Target, a tetratricopeptide repeat protein from Verrucomicrobiota: MTEDELQNLIEDATADYALGETDSALAKLTRASSTAPQSFEAWHALAEVNFSIRQLDAALAAGDRAHALRPTDLFINTTLSRIWMERGDKARAEHYGAQAKIQSWKEQLQNPPEPDARASI

Starting binder, a nanobody (VHH): EVQLQASGGGLVQAGGSLRLSCAASGRTSRILAMAWFRQAPGKEREFVTAIFPRRGVTSYTDSVKGRFTISRDNAKNTVYLEMNSLKPEDTAVYYCATWTYPRLTLWKSVEGYNYWGQGTQVTVSS

Computed backbone of the complex, before any changes:
Amino acid sequence: MTEDELQNLIEDATADYALGETDSALAKLTRASSTAPQSFEAWHALAEVNFSIRQLDAALAAGDRAHALRPTDLFINTTLSRIWMERGDKARAEHYGAQAKIQSWKEQLQNPPEPDARASI
Amino acid sequence: EVQLQASGGGLVQAGGSLRLSCAASGRTSRILAMAWFRQAPGKEREFVTAIFPRRGVTSYTDSVKGRFTISRDNAKNTVYLEMNSLKPEDTAVYYCATWTYPRLTLWKSVEGYNYWGQGTQVTVSS
Repeated sequence: MTEDELQNLIEDATADYALGETDSALAKLTRASSTAPQSFEAWHALAEVNFSIRQLDAALAAGDRAHALRPTDLFINTTLSRIWMERGDKARAEHYGAQAKIQSWKEQLQNPPEPDARASI
Repeated sequence: EVQLQASGGGLVQAGGSLRLSCAASGRTSRILAMAWFRQAPGKEREFVTAIFPRRGVTSYTDSVKGRFTISRDNAKNTVYLEMNSLKPEDTAVYYCATWTYPRLTLWKSVEGYNYWGQGTQVTVSS
């Protein structure tokens, strides 16, 4: 699968999810992750969709694959923290939450937020 | 890297219309979705609408359905927001945004977008 074909498949899955067509989104993301198993984006999206429908075991399996590919990614650590909180494992949820917080601070230092993105809060 | 330029804001009376534009430049072949957000004075930036360009799938927040239309000119990498039947509560700074990296479940959230245009002011007077 080419990188362009992979990106198209993920975009189509995102559009399916936005329309509420979750089974179709999962089918596309399962194909993306099985065909391109080194794709962080495919595994992370698969984890997110499974989490949104409360399939926690599937979300964790996909999330662990994405995390192994990019261990410091802000969003996968946030996703894993949320999955573990829903599973009732507060210690693991706090571990991933702490890693996400550290990465968020690093990113703000390197790429300060747009002036109005957070200013009114 | 993607750069976004939003334009087309202005002052209009209630019931009027405006058309906003958001032109994307740079590495645009990796854009997965384009969206409009707005921020009224004293409020948080909120989702208005998005388009997923390959399939032309669109989504709208409830308060603008039937009045606003998002569209895309793929040849120009430009997204338009046609705003009709404008109300004073539509007064806000309108921002276009995109991502080149999927954050699938965050597509209605500010956190899901990593490139932002400068805002364009829309003011609707009674």

The site is a largely helical surface. At the start, the binder's CDR1 touches target Gln7 and Glu11, while CDR2 covers Thr14, Ala15, Ala18 and Leu19 and forms salt bridges to Asp12 and Asp16. CDR3 extends from target Tyr17, Ala45 and Val49 to Phe75, in a loop. Numbering is sequential along each chain rather than by an antibody scheme. All structures and binding effects described here are computed, not measured.

The first candidate carries Arg103→Trp in CDR3, and the binding prediction is essentially no change. The indole keeps the arginine's contact with target Phe75 and adds His44. The pose shifts, however, and binder Phe52 loses target Ala15, which may offset the added packing. The starting binder remains the best design so far.

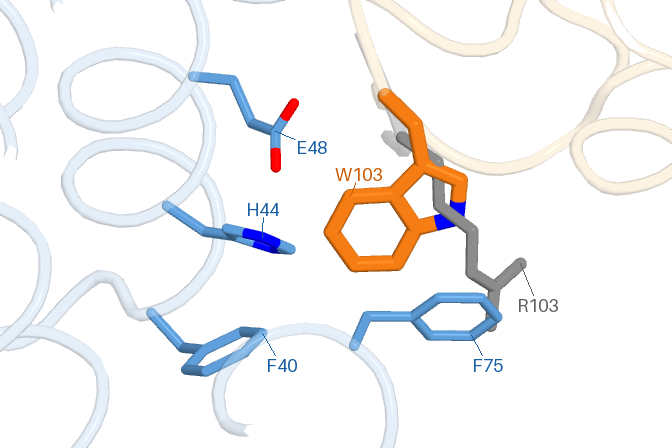
Arg103→Trp beside target His44 and Phe75, with the old side chain gray, the new one orange and target residues blue. In every panel, a dashed line is a polar contact in that particular model; the text goes by what most predictions agree on, which may be fewer bonds.

The Val57→Tyr variant, edited in CDR2, is predicted to engage the target about as strongly as the best design so far. Valine rests on target Ala15 and Leu19, whereas tyrosine finds no stable contact. That packing appears dispensable, and the edit is not kept.

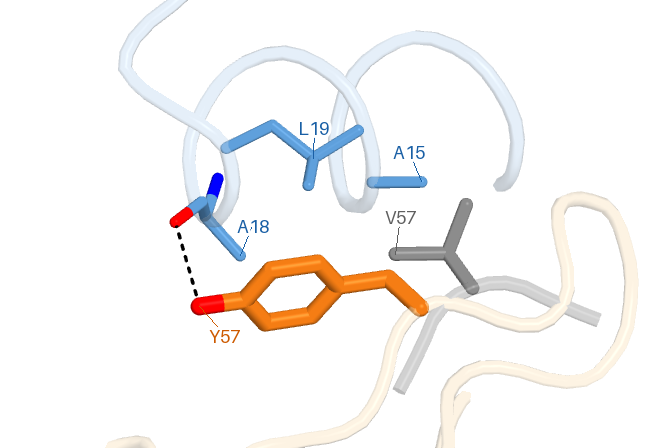
Val57→Tyr with target Ala15, Ala18 and Leu19.

Once Tyr101→Leu is introduced in CDR3, the modelled interaction stays much the same. Both side chains lie against target Glu41, so this contact seems to need neither the ring nor its hydroxyl. Tyrosine stays.

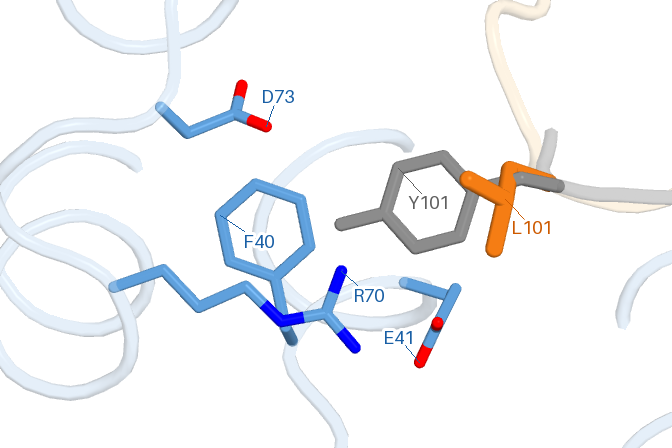
Tyr101→Leu with target Phe40 and Glu41.

For Phe52→Gln in CDR2, the prediction is a loss, and the edit is dropped. The ring spans target Thr14, Ala15 and Ala18, but glutamine reaches only Ala15 and the pose moves. Binder Arg54 and Arg55 gain salt bridges to target Glu11 and Asp12, respectively, which apparently cannot replace a flat nonpolar cover over these small side chains.

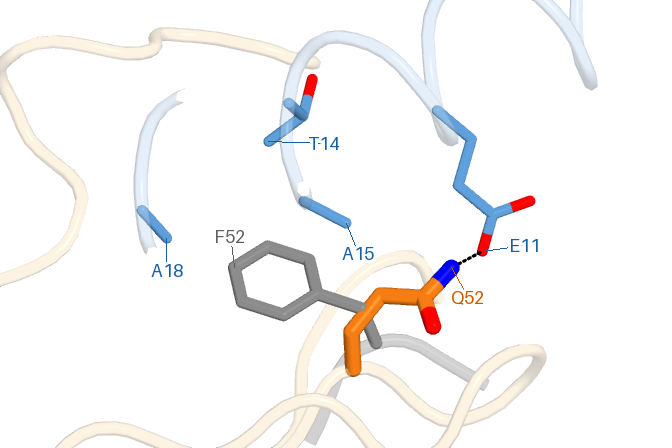
Phe52→Gln with target Thr14, Ala15 and Ala18.

The Tyr101→Trp candidate is expected to bind about as well as the best design so far, which stands. Tryptophan again leans on target Glu41, and binder Ser29 gains a backbone hydrogen bond to target Gln7. Neither the bulk nor the bond brings an evident benefit.

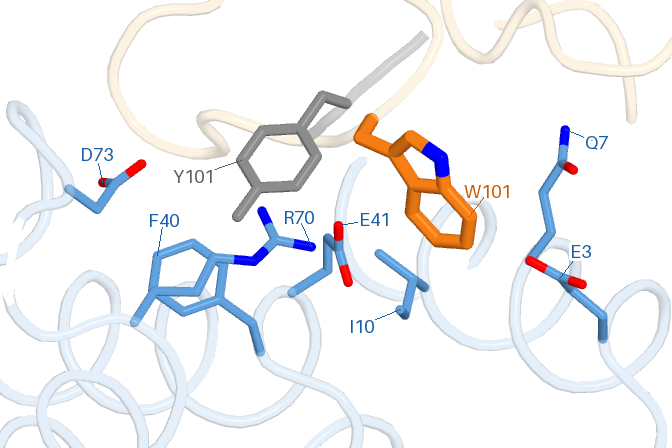
Tyr101→Trp with target Gln7, Phe40 and Glu41.

With Pro53→Lys in CDR2, the computed interaction is largely unaltered. Proline only grazes target Glu11, while lysine forms a salt bridge with it. Packing by binder Phe52, Arg55 and Pro102 is trimmed at the same time, possibly cancelling the benefit. Proline is retained.

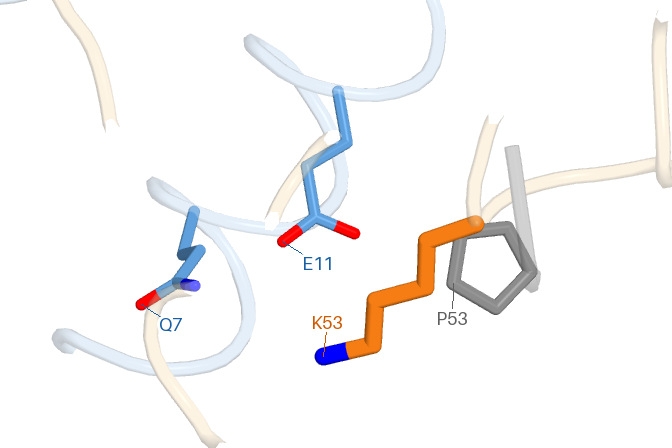
Pro53→Lys with target Gln7 and Glu11.

The prediction for Tyr101→Gln together with Arg103→Leu is a gain. In a shifted pose, Gln101 leaves target Glu41, lies against Phe40 and Phe75, and hydrogen-bonds to Asp73, a natural partner for an amide. Leu103 keeps the contact with Phe75. Binder Pro102 moves from target Ile10 to His44, and Arg54 gains a hydrogen bond to target Asn8. Neither edit can be credited alone, and both are carried forward in the new best design so far.

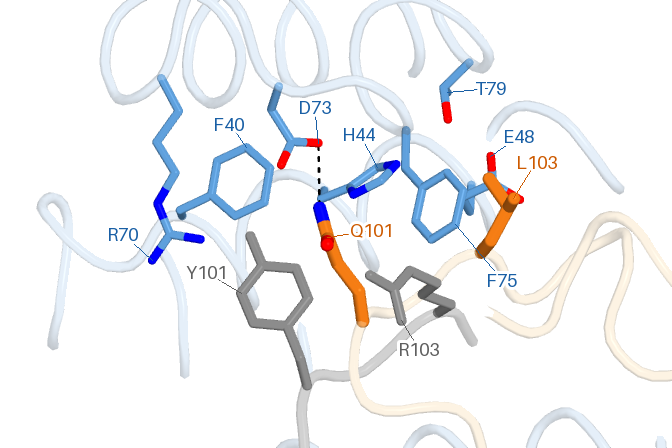
Tyr101→Gln and Arg103→Leu with target Phe40, Asp73 and Phe75.

The Leu104→Gly variant, edited in CDR3, is predicted to engage the target far less strongly than that design. Leucine fits against target Thr14, Tyr17 and Ala45 and makes a backbone hydrogen bond to Glu48. Glycine merely brushes Thr14, the pose changes, and binder Gln101 loses its bond to target Asp73. Leucine, which is kept, probably anchors the loop in this mostly nonpolar patch.

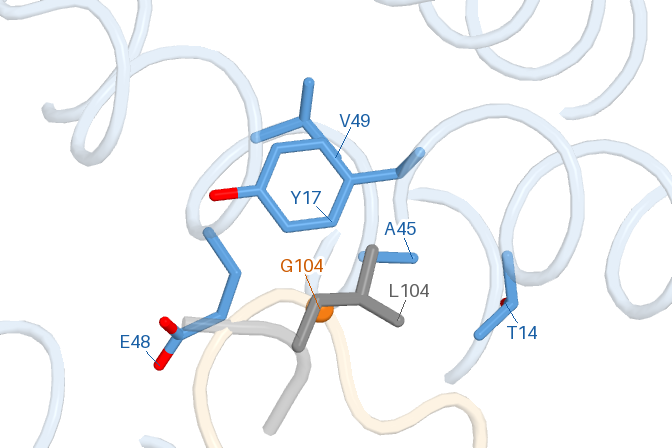
Leu104→Gly with target Thr14, Tyr17, Ala45 and Glu48.

After Asn114→Glu in CDR3, the modelled interaction persists at about the same strength. Either residue touches target Phe75, and the added charge finds no partner. The edit is set aside.

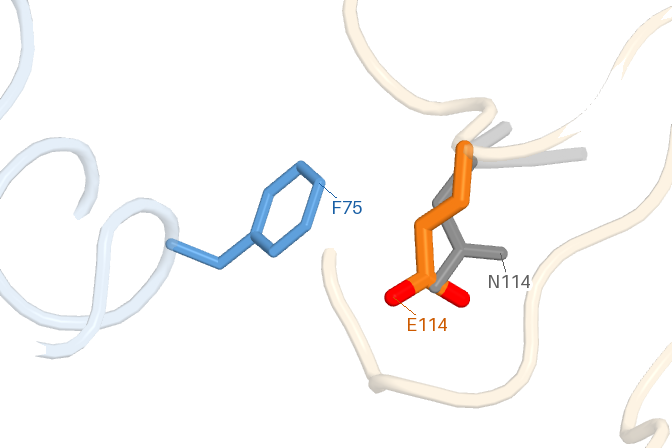
Asn114→Glu with target Phe75.

For Leu103→Phe combined with Leu106→Asp, both in CDR3, the prediction is a large loss. Phe103 leaves target Phe75 for Thr14, Tyr17, Ala45, Glu48 and Val49, the patch associated with binder Leu104. Leu106 rests on target Arg82, but aspartate makes no lasting contact despite its complementary charge, and binder Thr105 loses its hydrogen bond to Arg82. The loop may be seated differently, though the edits' effects cannot be separated. Neither is kept.

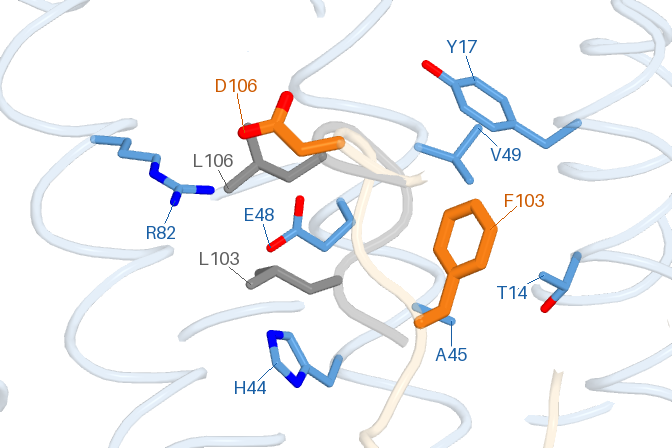
Leu103→Phe and Leu106→Asp with target Tyr17, Ala45, Val49 and Arg82.

The Phe52→Asn candidate is expected to bind far more weakly than the best design so far and is discarded. No reliable pose emerges, so its contacts cannot be described. Taken with the glutamine result, this suggests that a polar amide cannot stand in for the ring over target Thr14, Ala15 and Ala18.

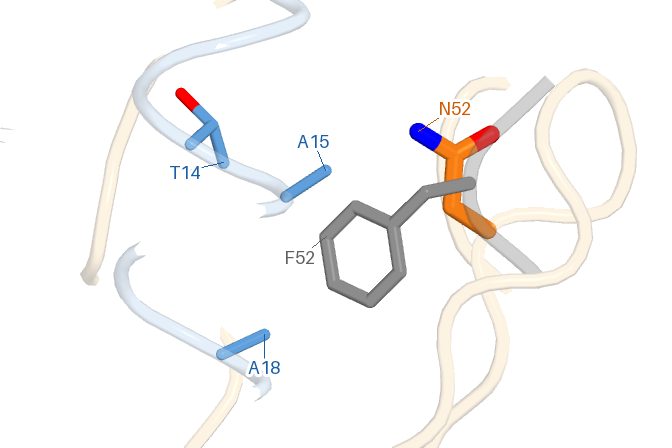
Phe52→Asn with target Thr14, Ala15 and Ala18.

Once Leu106→Phe is introduced, the computed interaction weakens sharply. Where leucine packs against target Arg82, the ring only skims Glu48, Thr78 and Arg82. The binder shifts, and CDR2 loses contacts with target Ala15 and Asn8. Leucine stays, its smaller, branched shape apparently the better fit.

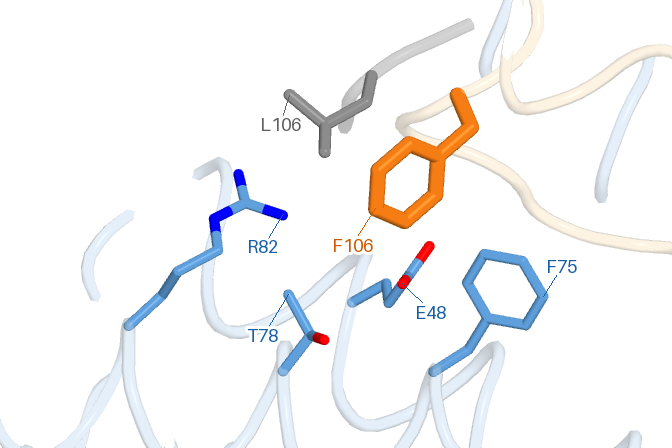
Leu106→Phe with target Glu48, Thr78 and Arg82.

For Leu103→Asn, the prediction is a gain, and this candidate becomes the best design so far. Asparagine touches target Phe75 just as leucine does. Elsewhere, binder Trp99 gains contact with target Thr14, while Arg54 loses its hydrogen bond to target Asn8. These contacts do not clearly explain the improvement.

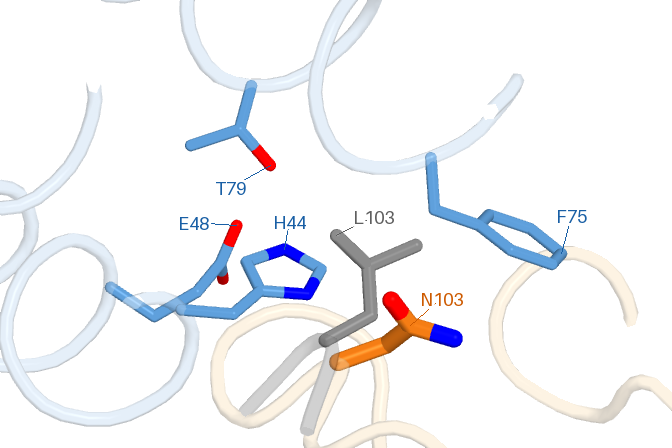
Leu103→Asn with target His44, Glu48 and Phe75.

The Gln101→Leu variant is predicted to engage the target far less strongly than the best design so far. Glutamine touches target Phe40 and hydrogen-bonds to Asp73, whereas leucine cannot make that bond and scarcely reaches Glu41. CDR1 also loses contacts with target Gln7 and Ile10. Leucine was a neutral replacement for Tyr101, which lacked the bond, so the cost here probably reflects losing an interaction on which the present pose relies. Glutamine is retained.

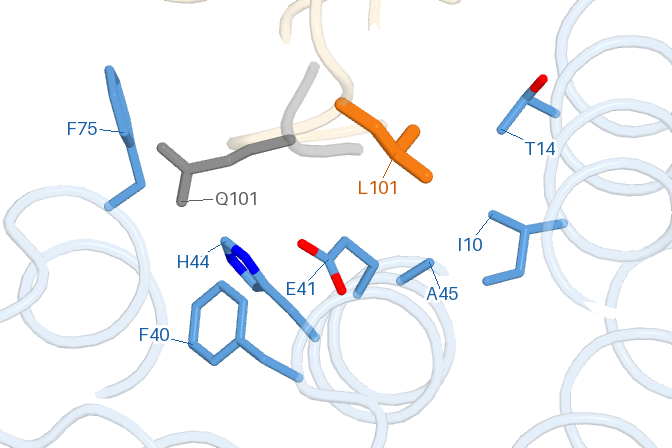
Gln101→Leu with target Phe40, Glu41 and Phe75.

With Pro102→Ile in CDR3, the modelled interaction weakens greatly. Proline sits against target Glu41, His44 and Ala45, while isoleucine keeps only Ala45 and picks up Ile10. Binder Thr105 loses hydrogen bonds to target Glu48 and Arg82, suggesting that proline's rigid ring helps position the residues that follow it. The edit is not adopted.

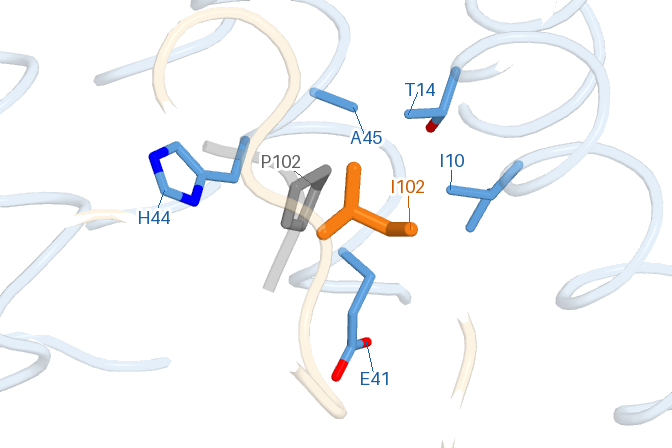
Pro102→Ile with target Ile10, Glu41, His44 and Ala45.

For Trp99→Met in CDR3, the prediction is a gain, and the edit is kept. Tryptophan touches target Thr14, methionine has no steady contact with the target, and binder Arg54 gains packing against target Asp12. A slimmer, flexible side chain may let the loops settle better, but the contacts alone do not establish the cause.

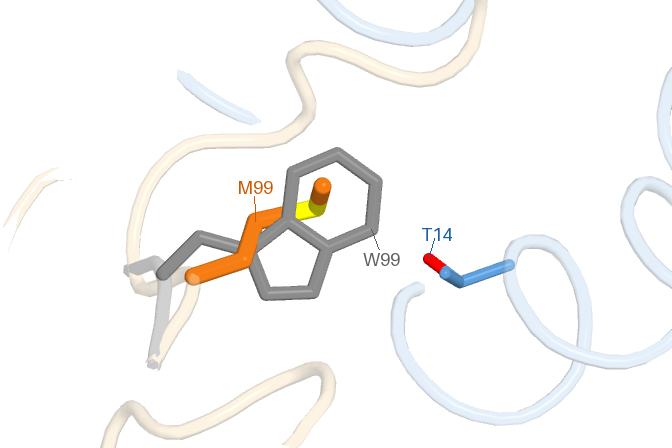
Trp99→Met with target Thr14.

The best design overall carries Trp99→Met, Tyr101→Gln and Arg103→Asn, the last reached by way of leucine. It is predicted to bind far better than the starting nanobody, and its interface is modelled with confidence.

Final sequence: EVQLQASGGGLVQAGGSLRLSCAASGRTSRILAMAWFRQAPGKEREFVTAIFPRRGVTSYTDSVKGRFTISRDNAKNTVYLEMNSLKPEDTAVYYCATMTQPNLTLWKSVEGYNYWGQGTQVTVSS

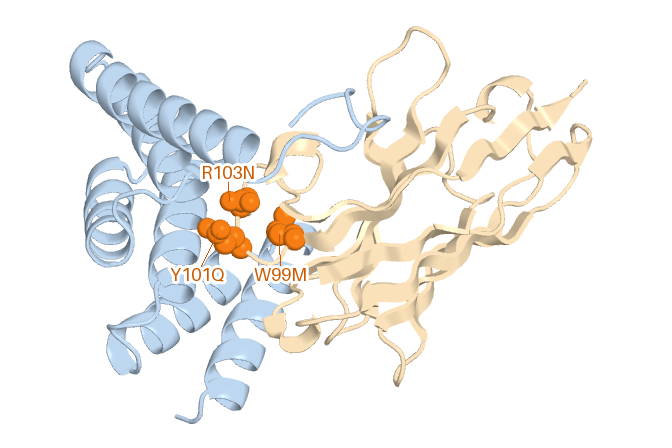
The whole final complex, with the target pale blue, the binder pale orange and side chains that differ from the start shown as orange spheres.

For this target, the predictions favor nonpolar cover on the helices, flanked by specific hydrogen bonds. Binder position 52 suits an aromatic ring over target Thr14, Ala15 and Ala18, and position 104 a leucine against Thr14, Tyr17 and Ala45. In CDR3, the predictions also favor Gln101 bonding to target Asp73, Pro102 against Glu41, His44 and Ala45, and Leu106 against Arg82. Asparagine is preferred to leucine at 103, and methionine to tryptophan at 99, for less certain reasons. Binder Thr105 hydrogen-bonds to target Glu48 and Arg82, and binder Arg54 and Arg55 pair with target Asp12 and Asp16, although these positions are not tested directly.

The predictions argue against amides at 52, glycine at 104, isoleucine at 102, phenylalanine at 106, leucine in place of Gln101, and Phe103 combined with Asp106. The edits tried at 53, 57 and 114 make little difference, and an extra salt bridge or contact does not by itself improve predicted binding.